Substitutions in a nanobody designed against a halobacterial HxlR family transcriptional regulator

The target is an HxlR family transcriptional regulator from Halobacteria: MNRSDETESPQTPEQSTAAPPDLDSHAVVEAHLDLLDDVPHIDETPEELHTTVCELLDLVTNAHAMAILYFLFCERRPVRFNELEDATGATPKVLSERLTELTDAELVSRHSYDEIPPHVEYEPTQKAKELDPAFQFLYAWAARYDLD

The starting binder is a nanobody (VHH), numbered sequentially along its chain: EVQLVESGGGLVQPGGSLRLSCAASGFKFSLFELYWVRQAPGKGLEWVATIPPFLNVTYYVDSVKGRFTISRDNAKKSLYLQMNSLRAEDTAVYYCARALLPFPGDPLSVLNVAYRGQGTLVTVSS

Predicted starting complex, target first:
Amino acid sequence: MNRSDETESPQTPEQSTAAPPDLDSHAVVEAHLDLLDDVPHIDETPEELHTTVCELLDLVTNAHAMAILYFLFCERRPVRFNELEDATGATPKVLSERLTELTDAELVSRHSYDEIPPHVEYEPTQKAKELDPAFQFLYAWAARYDLD
Amino acid sequence: EVQLVESGGGLVQPGGSLRLSCAASGFKFSLFELYWVRQAPGKGLEWVATIPPFLNVTYYVDSVKGRFTISRDNAKKSLYLQMNSLRAEDTAVYYCARALLPFPGDPLSVLNVAYRGQGTLVTVSS
């Protein structure tokens, strides 16, 4: 990630590396599914899997939940409550509720340091990072289509 | 088709200010991470600033922090760069750019830049 800044050769590379590729939503999904192939799976019934997906969707569609995850992915470092508050625009009460829910679901790690003054930091878990391809697909889909 | 058209460049004295604008069309503007990047004479492309679509944060290369401000107006499909306290080393062609995908990539990586305009020249010279 970090070395792309210094190795860029700008003749036509910006357009040639990212020139409007025929990357549709299906190609994004296929590329990311390959990354999941070696993740262990437990056996579940189709109904159990459906329930888990619905629970995930309920969680991430709550106010500010996606914005919290988005910010944590962008920062790539542990962040403090006030940074999340400033970035998302959430009130402290709503932010606290969302962070508790995300932490309970193990999508966010909460780190409390025994310092004076004490402080708490948040970062995404590996479980949350594995959802990144799904979020990218949903946003790519939304960029192409509408719901009436 | 995706179009990005920069304007507002020009000749300015050190310590001066300029405001760059970028008119965008051909995509759902409000859903994309947007960038300003620049290319100084004889140098490679340098990332300058990023504004994500869903957050109240902006990101800047260290050399411009406190002097430059990126902003967007989703209703006008426009991206801006306010440049204050300009220095000779800010001399470059400035490009407005859009991410390949709507969801966030690495905000510090020029490899996430899929589309850019023709650029606008900023010359800082006494």
């Amino acid at each position: 990630m970090n070395r792309s800044d210094e190795t860029e050769s700008p003749q036509t590379p910006e357009q040639s590396t990212a020139a409007p590729p025929d990357l549709d939503s299906h190609a994004v999904v296929e590329a990311h599914l390959d990354l999941l192939d070696d993740v262990p799976h437990i056996d579940e019934t189709p109904e159990e899997l459906h329930t888990t997906v619905c629970e995930l969707l309920d969680l991430v569609t709550n106010a500010h939940a996606m914005a919290i995850l988005y910010f944590l992915f962008c920062e790539r470092r542990p962040v403090r409550f006030n940074e999340l508050e400033d970035a998302t625009g959430a009130t402290p009460k709503v932010l606290s509720e969302r962070l508790t829910e995300l932490t309970d679901a193990e999508l966010v790690s909460r780190h409390s340091y025994d310092e004076i003054p004490p402080h708490v930091e948040y970062e995404p878990t590996q479980k949350a990072k594995e959802l990144d391809p799904a979020f990218q697909f949903l946003y790519a889909w939304a960029a192409r289509y509408d719901l009436d | 088709e995706v179009q990005l058209v920069e304007s507002g460049g020009g000749l300015v004295q050190p310590g001066g200010s300029l405001r760059l604008s970028c008119a965008a069309s051909g995509f759902k503007f409000s859903l994309f991470e947007l960038y300003w990047v620049r290319q100084a004479p004889g140098k490679g492309l340098e990332w300058v600033a990023t504004i994500p679509p869903f957050l109240n944060v902006t990101y800047y290369v260290d050399s411009v922090k406190g002097r430059f401000t990126i902003s967007r107006d989703n209703a006008k499909k426009s991206l801006y760069l306010q440049m204050n306290s300009l220095r000779a080393e800010d001399t470059a062609v400035y490009y407005c750019a859009r991410a390949l995908l709507p969801f966030p990539g690495d905000p510090l990586s020029v490899l996430n830049v899929a589309y850019r305009g023709q650029g606008t020249l900023v010359t800082v010279s006494s």

All structures and binding effects described here are computed predictions, not measurements.

1. The Pro104His substitution in CDR3 is flagged as a large gain in predicted affinity over the starting binder, and this candidate becomes the incumbent. Pro104 lies against target Tyr70 and Cys74, whereas His104 forms a hydrogen bond through its backbone to target Gln136. The binder repositions, its Asp106 gaining a salt bridge with target Arg76 and its Pro107 taking over the contact with Cys74. Exchanging the restrictive proline ring for histidine probably lets the whole loop settle more favorably.

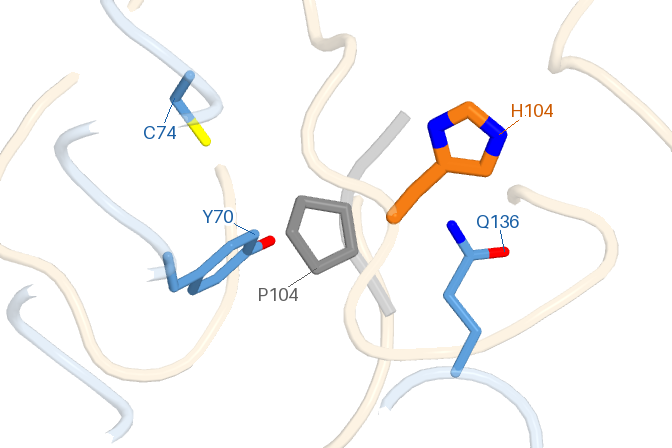
Pro104His is shown with the old side chain in gray, the new one in orange, and target Tyr70, Cys74 and Gln136 in blue. These views use one predicted model apiece and draw its polar contacts as dashes; only those that persist from model to model count as bonds in the text.

2. Given Val57Thr in CDR2, binding is expected to diminish relative to the incumbent. Val57 touches target Phe71 and Ala87, but threonine keeps only Phe71, and the binder moves and loses the salt bridge from its Asp106 to target Arg76. The two side chains are similar in shape, which suggests that a hydroxyl is a poor replacement for a methyl group on this nonpolar patch.

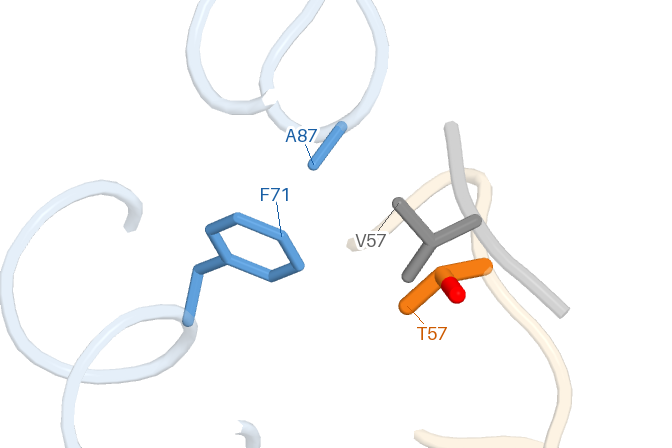
Val57Thr is shown with target Phe71 and Ala87.

3. According to the prediction, the Val57Tyr candidate binds far worse than the incumbent. No reliable bound arrangement emerges, so the tyrosine's contacts cannot be assigned. A plausible reading is that the space valine occupies beside target Phe71 and Ala87 does not readily accept an aromatic ring.

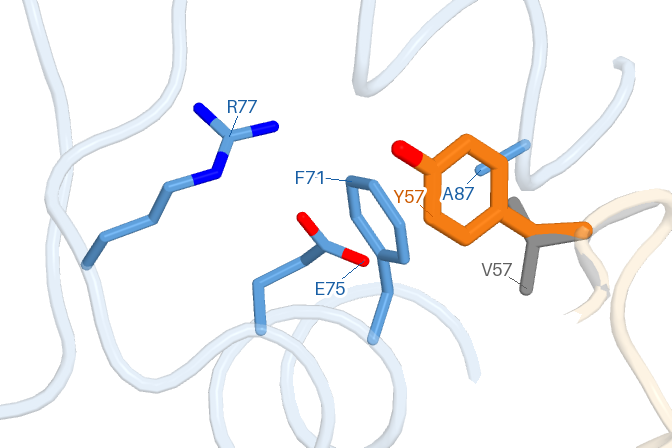
Val57Tyr is superimposed on the incumbent's pose, with target Phe71, Glu75, Arg77 and Ala87.

4. For the candidate combining Leu55Trp, Pro102Tyr and Leu111Gln, the computed verdict is severely impaired binding. In the incumbent, Leu55 rests on target Ala67, Tyr70 and Phe71, Pro102 on target Tyr139 and Ala140, and Leu111 on target Asn2. The candidate cannot be placed on the target with confidence. Crowding by the new aromatic rings is possible, but no single substitution can be blamed.

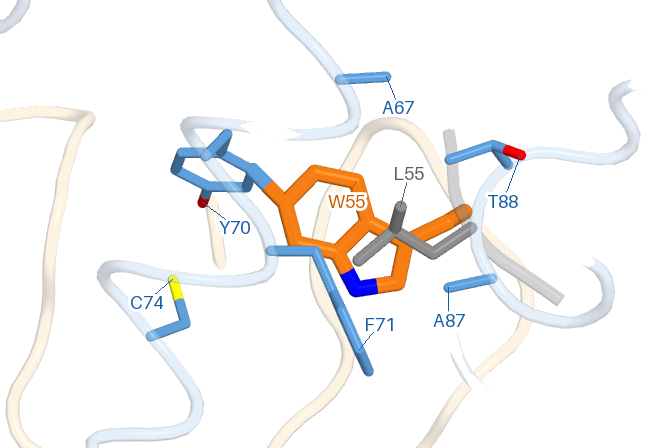
Leu55Trp is shown with target Ala67, Tyr70, Phe71, Cys74, Ala87 and Thr88.

5. Phe103Gly in CDR3 pushes predicted binding downward. Phe103 spans two helical stretches of the target, touching Met66 and Tyr70 on one and Phe135, Gln136 and Tyr139 on the other, while glycine only grazes Tyr70. In the altered pose, binder His104 gains a hydrogen bond to target Asp132, but binder Pro102 and Pro107 part from target Ala140 and Cys74, respectively. The added polar contact apparently cannot make up for the lost burial of the ring.

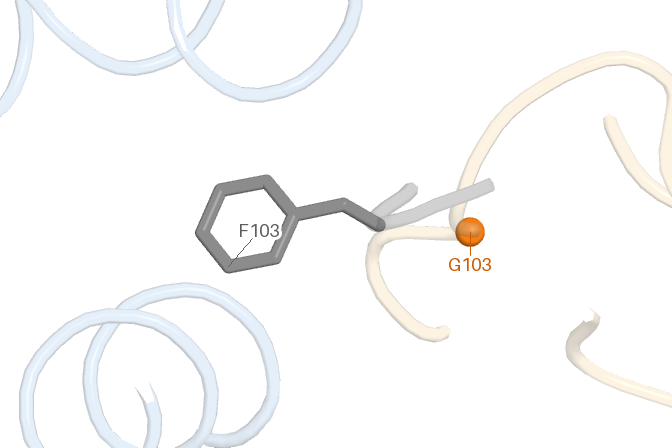
Phe103Gly is shown with the incumbent superimposed on the new pose and no target residue near enough to draw.

6. Leu108Arg in CDR3 registers a rise in predicted affinity and joins His104 in the incumbent. Leu108 has no persistent partner on the target. Arginine forms a salt bridge with target Glu75 and a hydrogen bond to the backbone of target Cys74, while the pose adjusts and binder Phe54 leaves target Tyr70. A long, positive side chain likely suits this helix end, where an acidic group and backbone carbonyls lie close together.

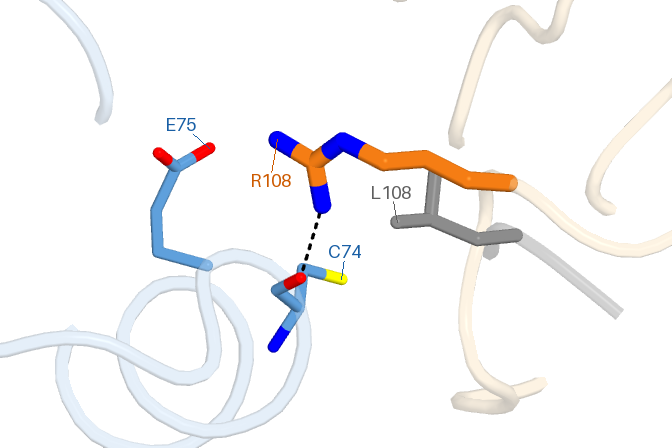
Leu108Arg is shown with target Cys74 and Glu75.

7. With Leu31Lys, Glu33Ala and Leu55Ile together, binding is expected to weaken. In CDR1, Lys31 trades leucine's contact with target Ala143 for a salt bridge to target Asp146 and a hydrogen bond to the backbone of target Ala142. Ala33 loses glutamate's hydrogen bond to target Tyr70, while Ile55 keeps leucine's partners. As the binder shifts, its Phe54 and Pro102 engage Tyr70 and its Phe103 reaches target Phe73, but its Asn56 loses a hydrogen bond to the backbone of target Asp86. The lost hydrogen bonds or isoleucine's different branching may outweigh the gains, although the effects cannot be separated.

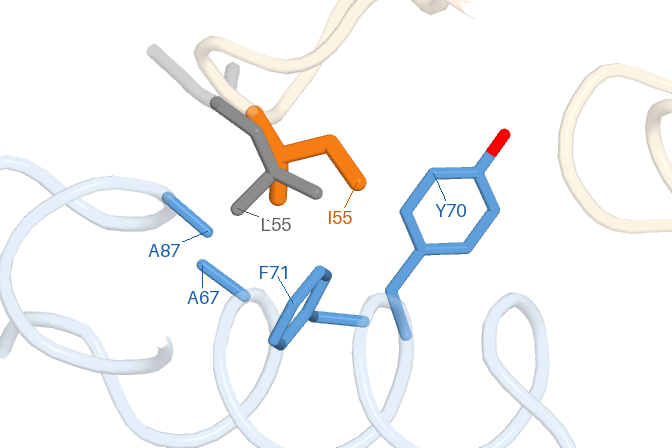
Leu55Ile is shown with target Ala67, Tyr70, Phe71 and Ala87.

8. The candidate carrying Glu33Arg, Leu55Arg and Asp106Ser is predicted to bind far worse than the incumbent. It gives up the glutamate that hydrogen-bonds to target Tyr70, the leucine that covers target Ala67, Tyr70 and Phe71, and the aspartate beside target Arg76. No dependable complex is obtained. Placing a charge on the nonpolar surface beneath binder position 55 is a plausible cost, though any of the substitutions may contribute.

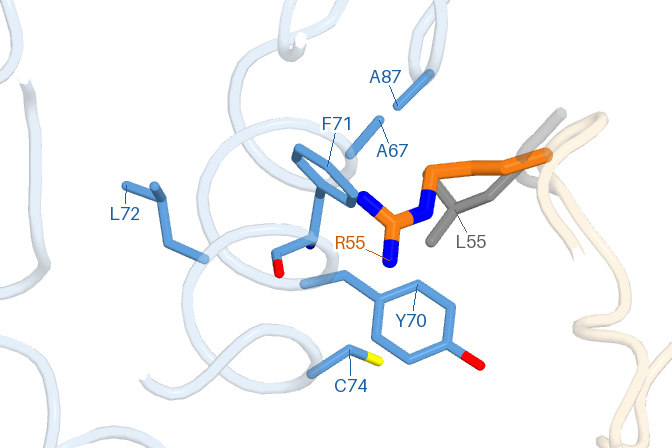
Leu55Arg is superimposed on the incumbent's pose, with target Ala67, Tyr70, Phe71, Leu72, Cys74 and Ala87.

9. Pro107Leu in CDR3 leaves predicted binding about where it is, and the incumbent keeps its proline. Both side chains lie against target Cys74. With a change of pose, binder Phe103 picks up target Met66, Phe73 and Phe135, while binder Asp106 leaves target Arg76. These gains and losses may roughly cancel.

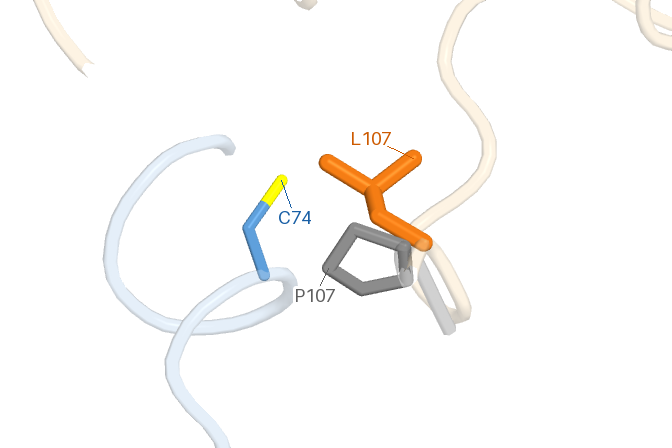
Pro107Leu is shown beside target Cys74, with the incumbent superimposed on the new pose.

10. The combination of Phe54Tyr, Tyr59His and His104Phe is flagged as a large drop in predicted affinity. In the incumbent, Phe54 touches target Tyr139, Tyr59 lies against and hydrogen-bonds to target Glu75, and His104 now only brushes target Tyr70. The candidate's placement is too uncertain for new contacts to be read, so the cause of the drop is unresolved.

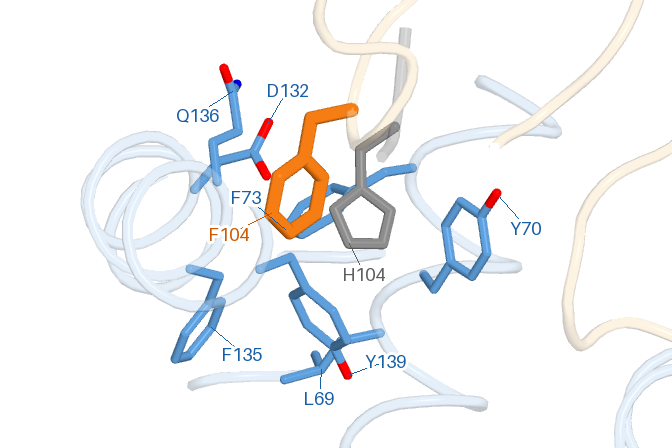
His104Phe is superimposed on the incumbent's pose, with target Leu69, Tyr70, Phe73, Asp132, Phe135, Gln136 and Tyr139.

11. Given Asn56Leu, Pro102Leu and Leu111Glu, binding is expected to improve, and all three pass into the incumbent. In CDR2, Leu56 preserves the packing and main-chain hydrogen bond with target Ala87 but lacks asparagine's bond to the backbone of target Asp86. In CDR3, Leu102 keeps target Tyr139 and exchanges target Ala140 for Tyr70, while neither residue at position 111 makes a lasting contact. Binder Glu33 also settles against Tyr70, and binder Phe103 against target Met66 and Phe73. Fuller nonpolar packing around Tyr70 may explain the gain, but the credit belongs to the set.

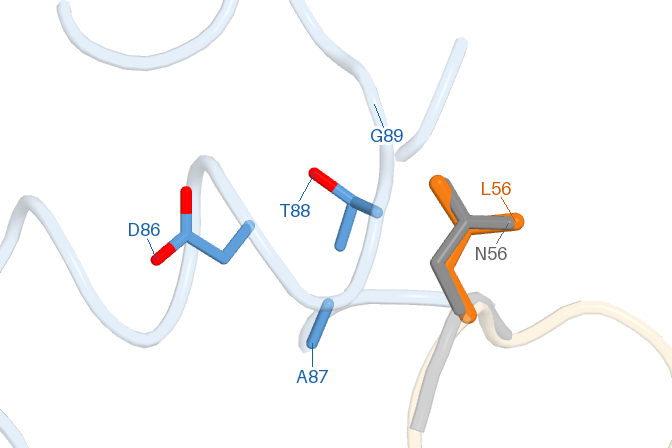
Asn56Leu is shown with target Asp86, Ala87, Thr88 and Gly89.

12. As modelled, the His104Gly candidate binds worse than the incumbent. His104 at this stage leans on target Gln136, whereas glycine makes a backbone hydrogen bond to target Arg76. The binder moves, and its Tyr59 no longer lies against target Glu75. Since histidine outperforms both proline and glycine in the predictions, its benefit probably involves the side chain or a preferred loop shape, beyond simple flexibility.

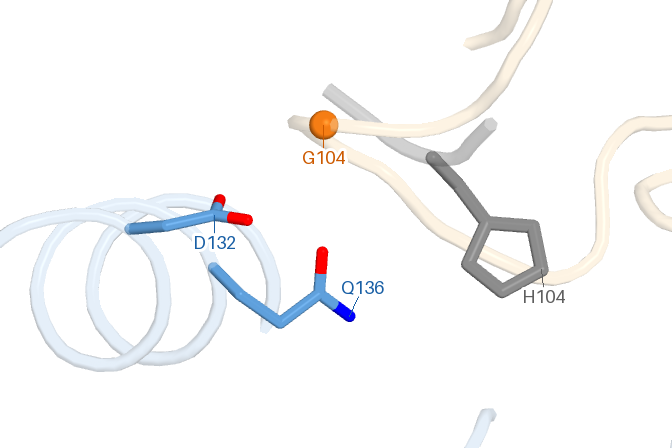
His104Gly is shown with target Asp132 and Gln136.

13. For Val57Phe, the computed verdict is a greatly impaired binder. Phenylalanine touches target Phe71 and Ala87 just as valine does, but the neighboring binder residue Leu56 loses its packing against Ala87. That change alone hardly accounts for so large an effect. Together with the tyrosine result, it suggests that an aromatic ring is too bulky here, with or without a hydroxyl.

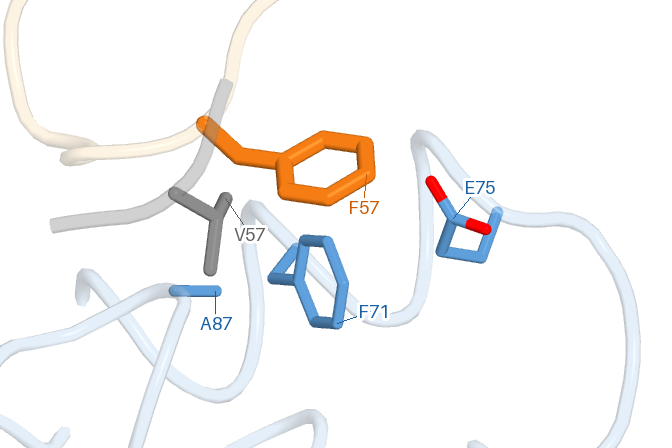
Val57Phe is shown with target Phe71, Glu75 and Ala87.

14. Tyr59Val in CDR2 sends predicted binding sharply downward. The incumbent's tyrosine lies across target Cys74 and Glu75 and hydrogen-bonds to the latter, while the valine candidate has no well-defined bound position. A short side chain without a polar group presumably supplies neither the reach nor the hydrogen bond.

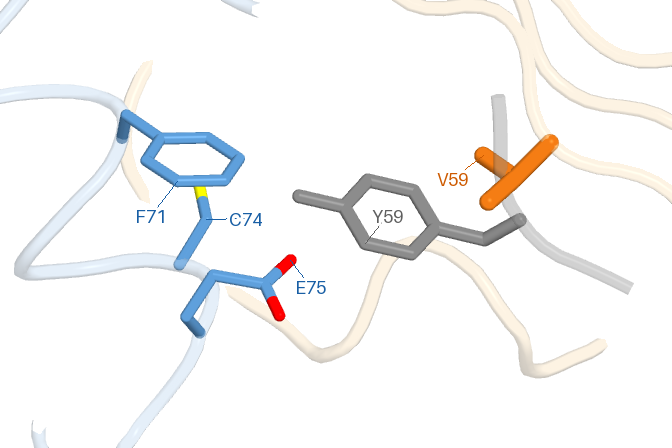
Tyr59Val is shown with target Phe71, Cys74 and Glu75.

15. Pro107Met registers a fall in predicted affinity. Methionine retains the contact with target Cys74 and extends to target Tyr70, while binder Glu33 loses its packing on that tyrosine. Unlike the tolerated leucine, the longer methionine may intrude on a surface that other binder residues already serve.

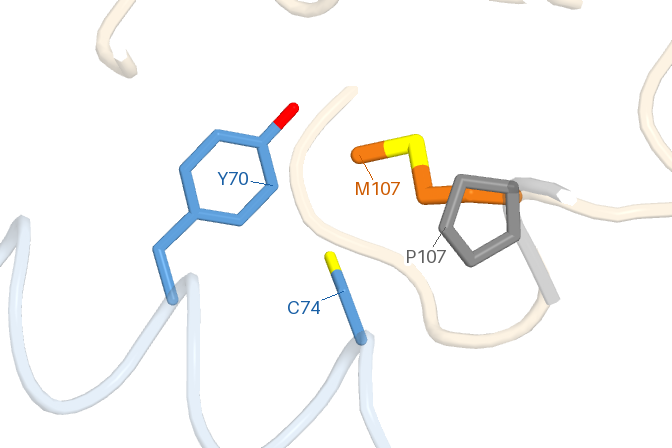
Pro107Met is shown with target Tyr70 and Cys74.

16. With Tyr59Phe, binding is expected to diminish. Removing the hydroxyl abolishes the hydrogen bond to target Glu75 and leaves the ring in only marginal contact. Binder Phe103 loses its packing on target Gln136 and binder Arg108 its bond to the backbone of target Cys74, although binder Tyr115 gains target Ala19. The penalty is smaller than with valine, suggesting that ring and hydroxyl both contribute.

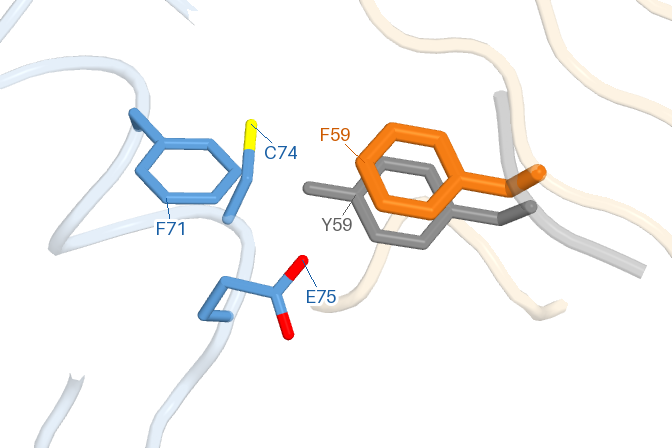
Tyr59Phe is shown with target Phe71, Cys74 and Glu75.

17. According to the prediction, the Leu55Val candidate binds far worse than the incumbent. Valine at this CDR2 position still touches target Ala67, Tyr70 and Phe71 and even adds Ala87, so the identity of its partners does not explain the result. Its shorter, beta-branched side chain may fill the site less well than leucine does.

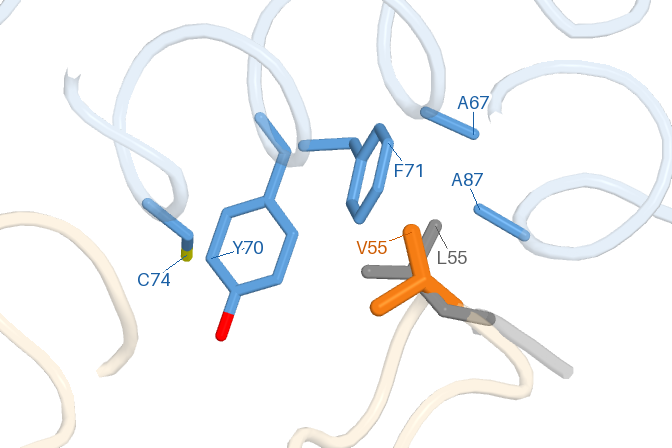
Leu55Val is shown with target Ala67, Tyr70, Phe71, Cys74 and Ala87.

18. For Leu55Ile, Tyr59Arg and Leu102Trp combined, the computed verdict is strongly impaired binding. Ile55 adds target Ala87 to leucine's partners, and Arg59 replaces tyrosine's contacts with a salt bridge to target Glu75. Trp102 keeps target Tyr70 and Tyr139, spreads onto Met66, Phe73, Phe135 and Gln136, and hydrogen-bonds to Asp132. The pose changes, however, separating binder Glu33 and Pro53 from their packing on Tyr70 and binder Phe103 from Met66. Tryptophan may compete with Phe103 for the same surface, but its effect is not isolated from those at positions 55 and 59.

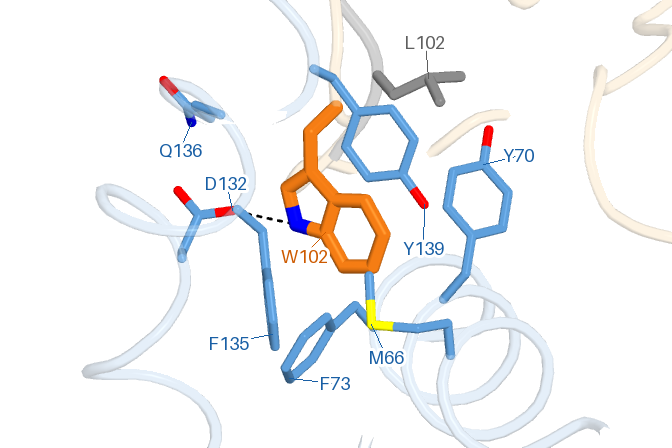
Leu102Trp is shown with target Met66, Tyr70, Phe73, Asp132, Phe135, Gln136 and Tyr139.

The best design overall is candidate 11, which carries Asn56Leu, Pro102Leu, Pro104His, Leu108Arg and Leu111Glu. It is predicted to bind far better than the starting nanobody, and its interface is modelled with confidence.

Its sequence is: EVQLVESGGGLVQPGGSLRLSCAASGFKFSLFELYWVRQAPGKGLEWVATIPPFLLVTYYVDSVKGRFTISRDNAKKSLYLQMNSLRAEDTAVYYCARALLLFHGDPRSVENVAYRGQGTLVTVSS

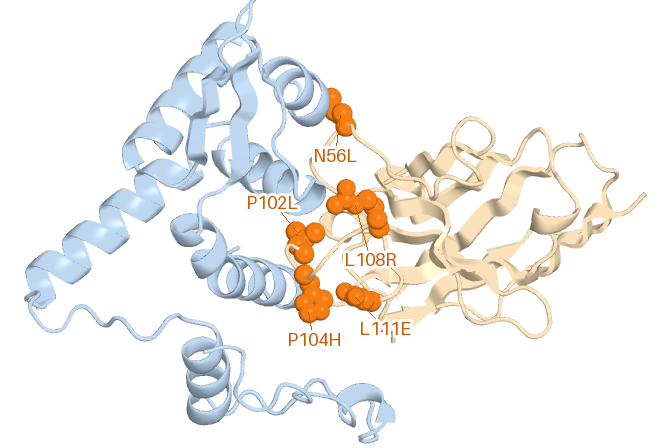
The final complex is shown with the target in pale blue, the binder in pale orange and the side chains that differ from the start as orange spheres.

Against this target, the predictions favor a closely fitted nonpolar center around target Tyr70, Phe71 and Tyr139. In CDR3, they favor an aromatic ring at binder position 103 to bridge the helices, and histidine over proline or glycine at 104. In CDR2, they favor leucine at 55 and the small, nonpolar valine at 57. Leucines at binder positions 56 and 102 suit this surface, although they are supported only as a set with Glu111, and position 107 accepts proline or leucine against target Cys74.

Around that center, the predictions favor polar partners for target Glu75, namely tyrosine with its hydroxyl at binder position 59 and arginine at 108. The final model also has binder Glu33 hydrogen-bonded to target Tyr70 and binder Lys28 paired with target Asp146, though neither is tested alone.

The changes to avoid, as predicted, are aromatic bulk or a hydroxyl at binder position 57, shortening at 55 or 59, glycine at 103 or 104, and methionine at 107. Extra contacts at one residue are an unreliable guide, particularly when they come with a loss of existing packing on target Tyr70.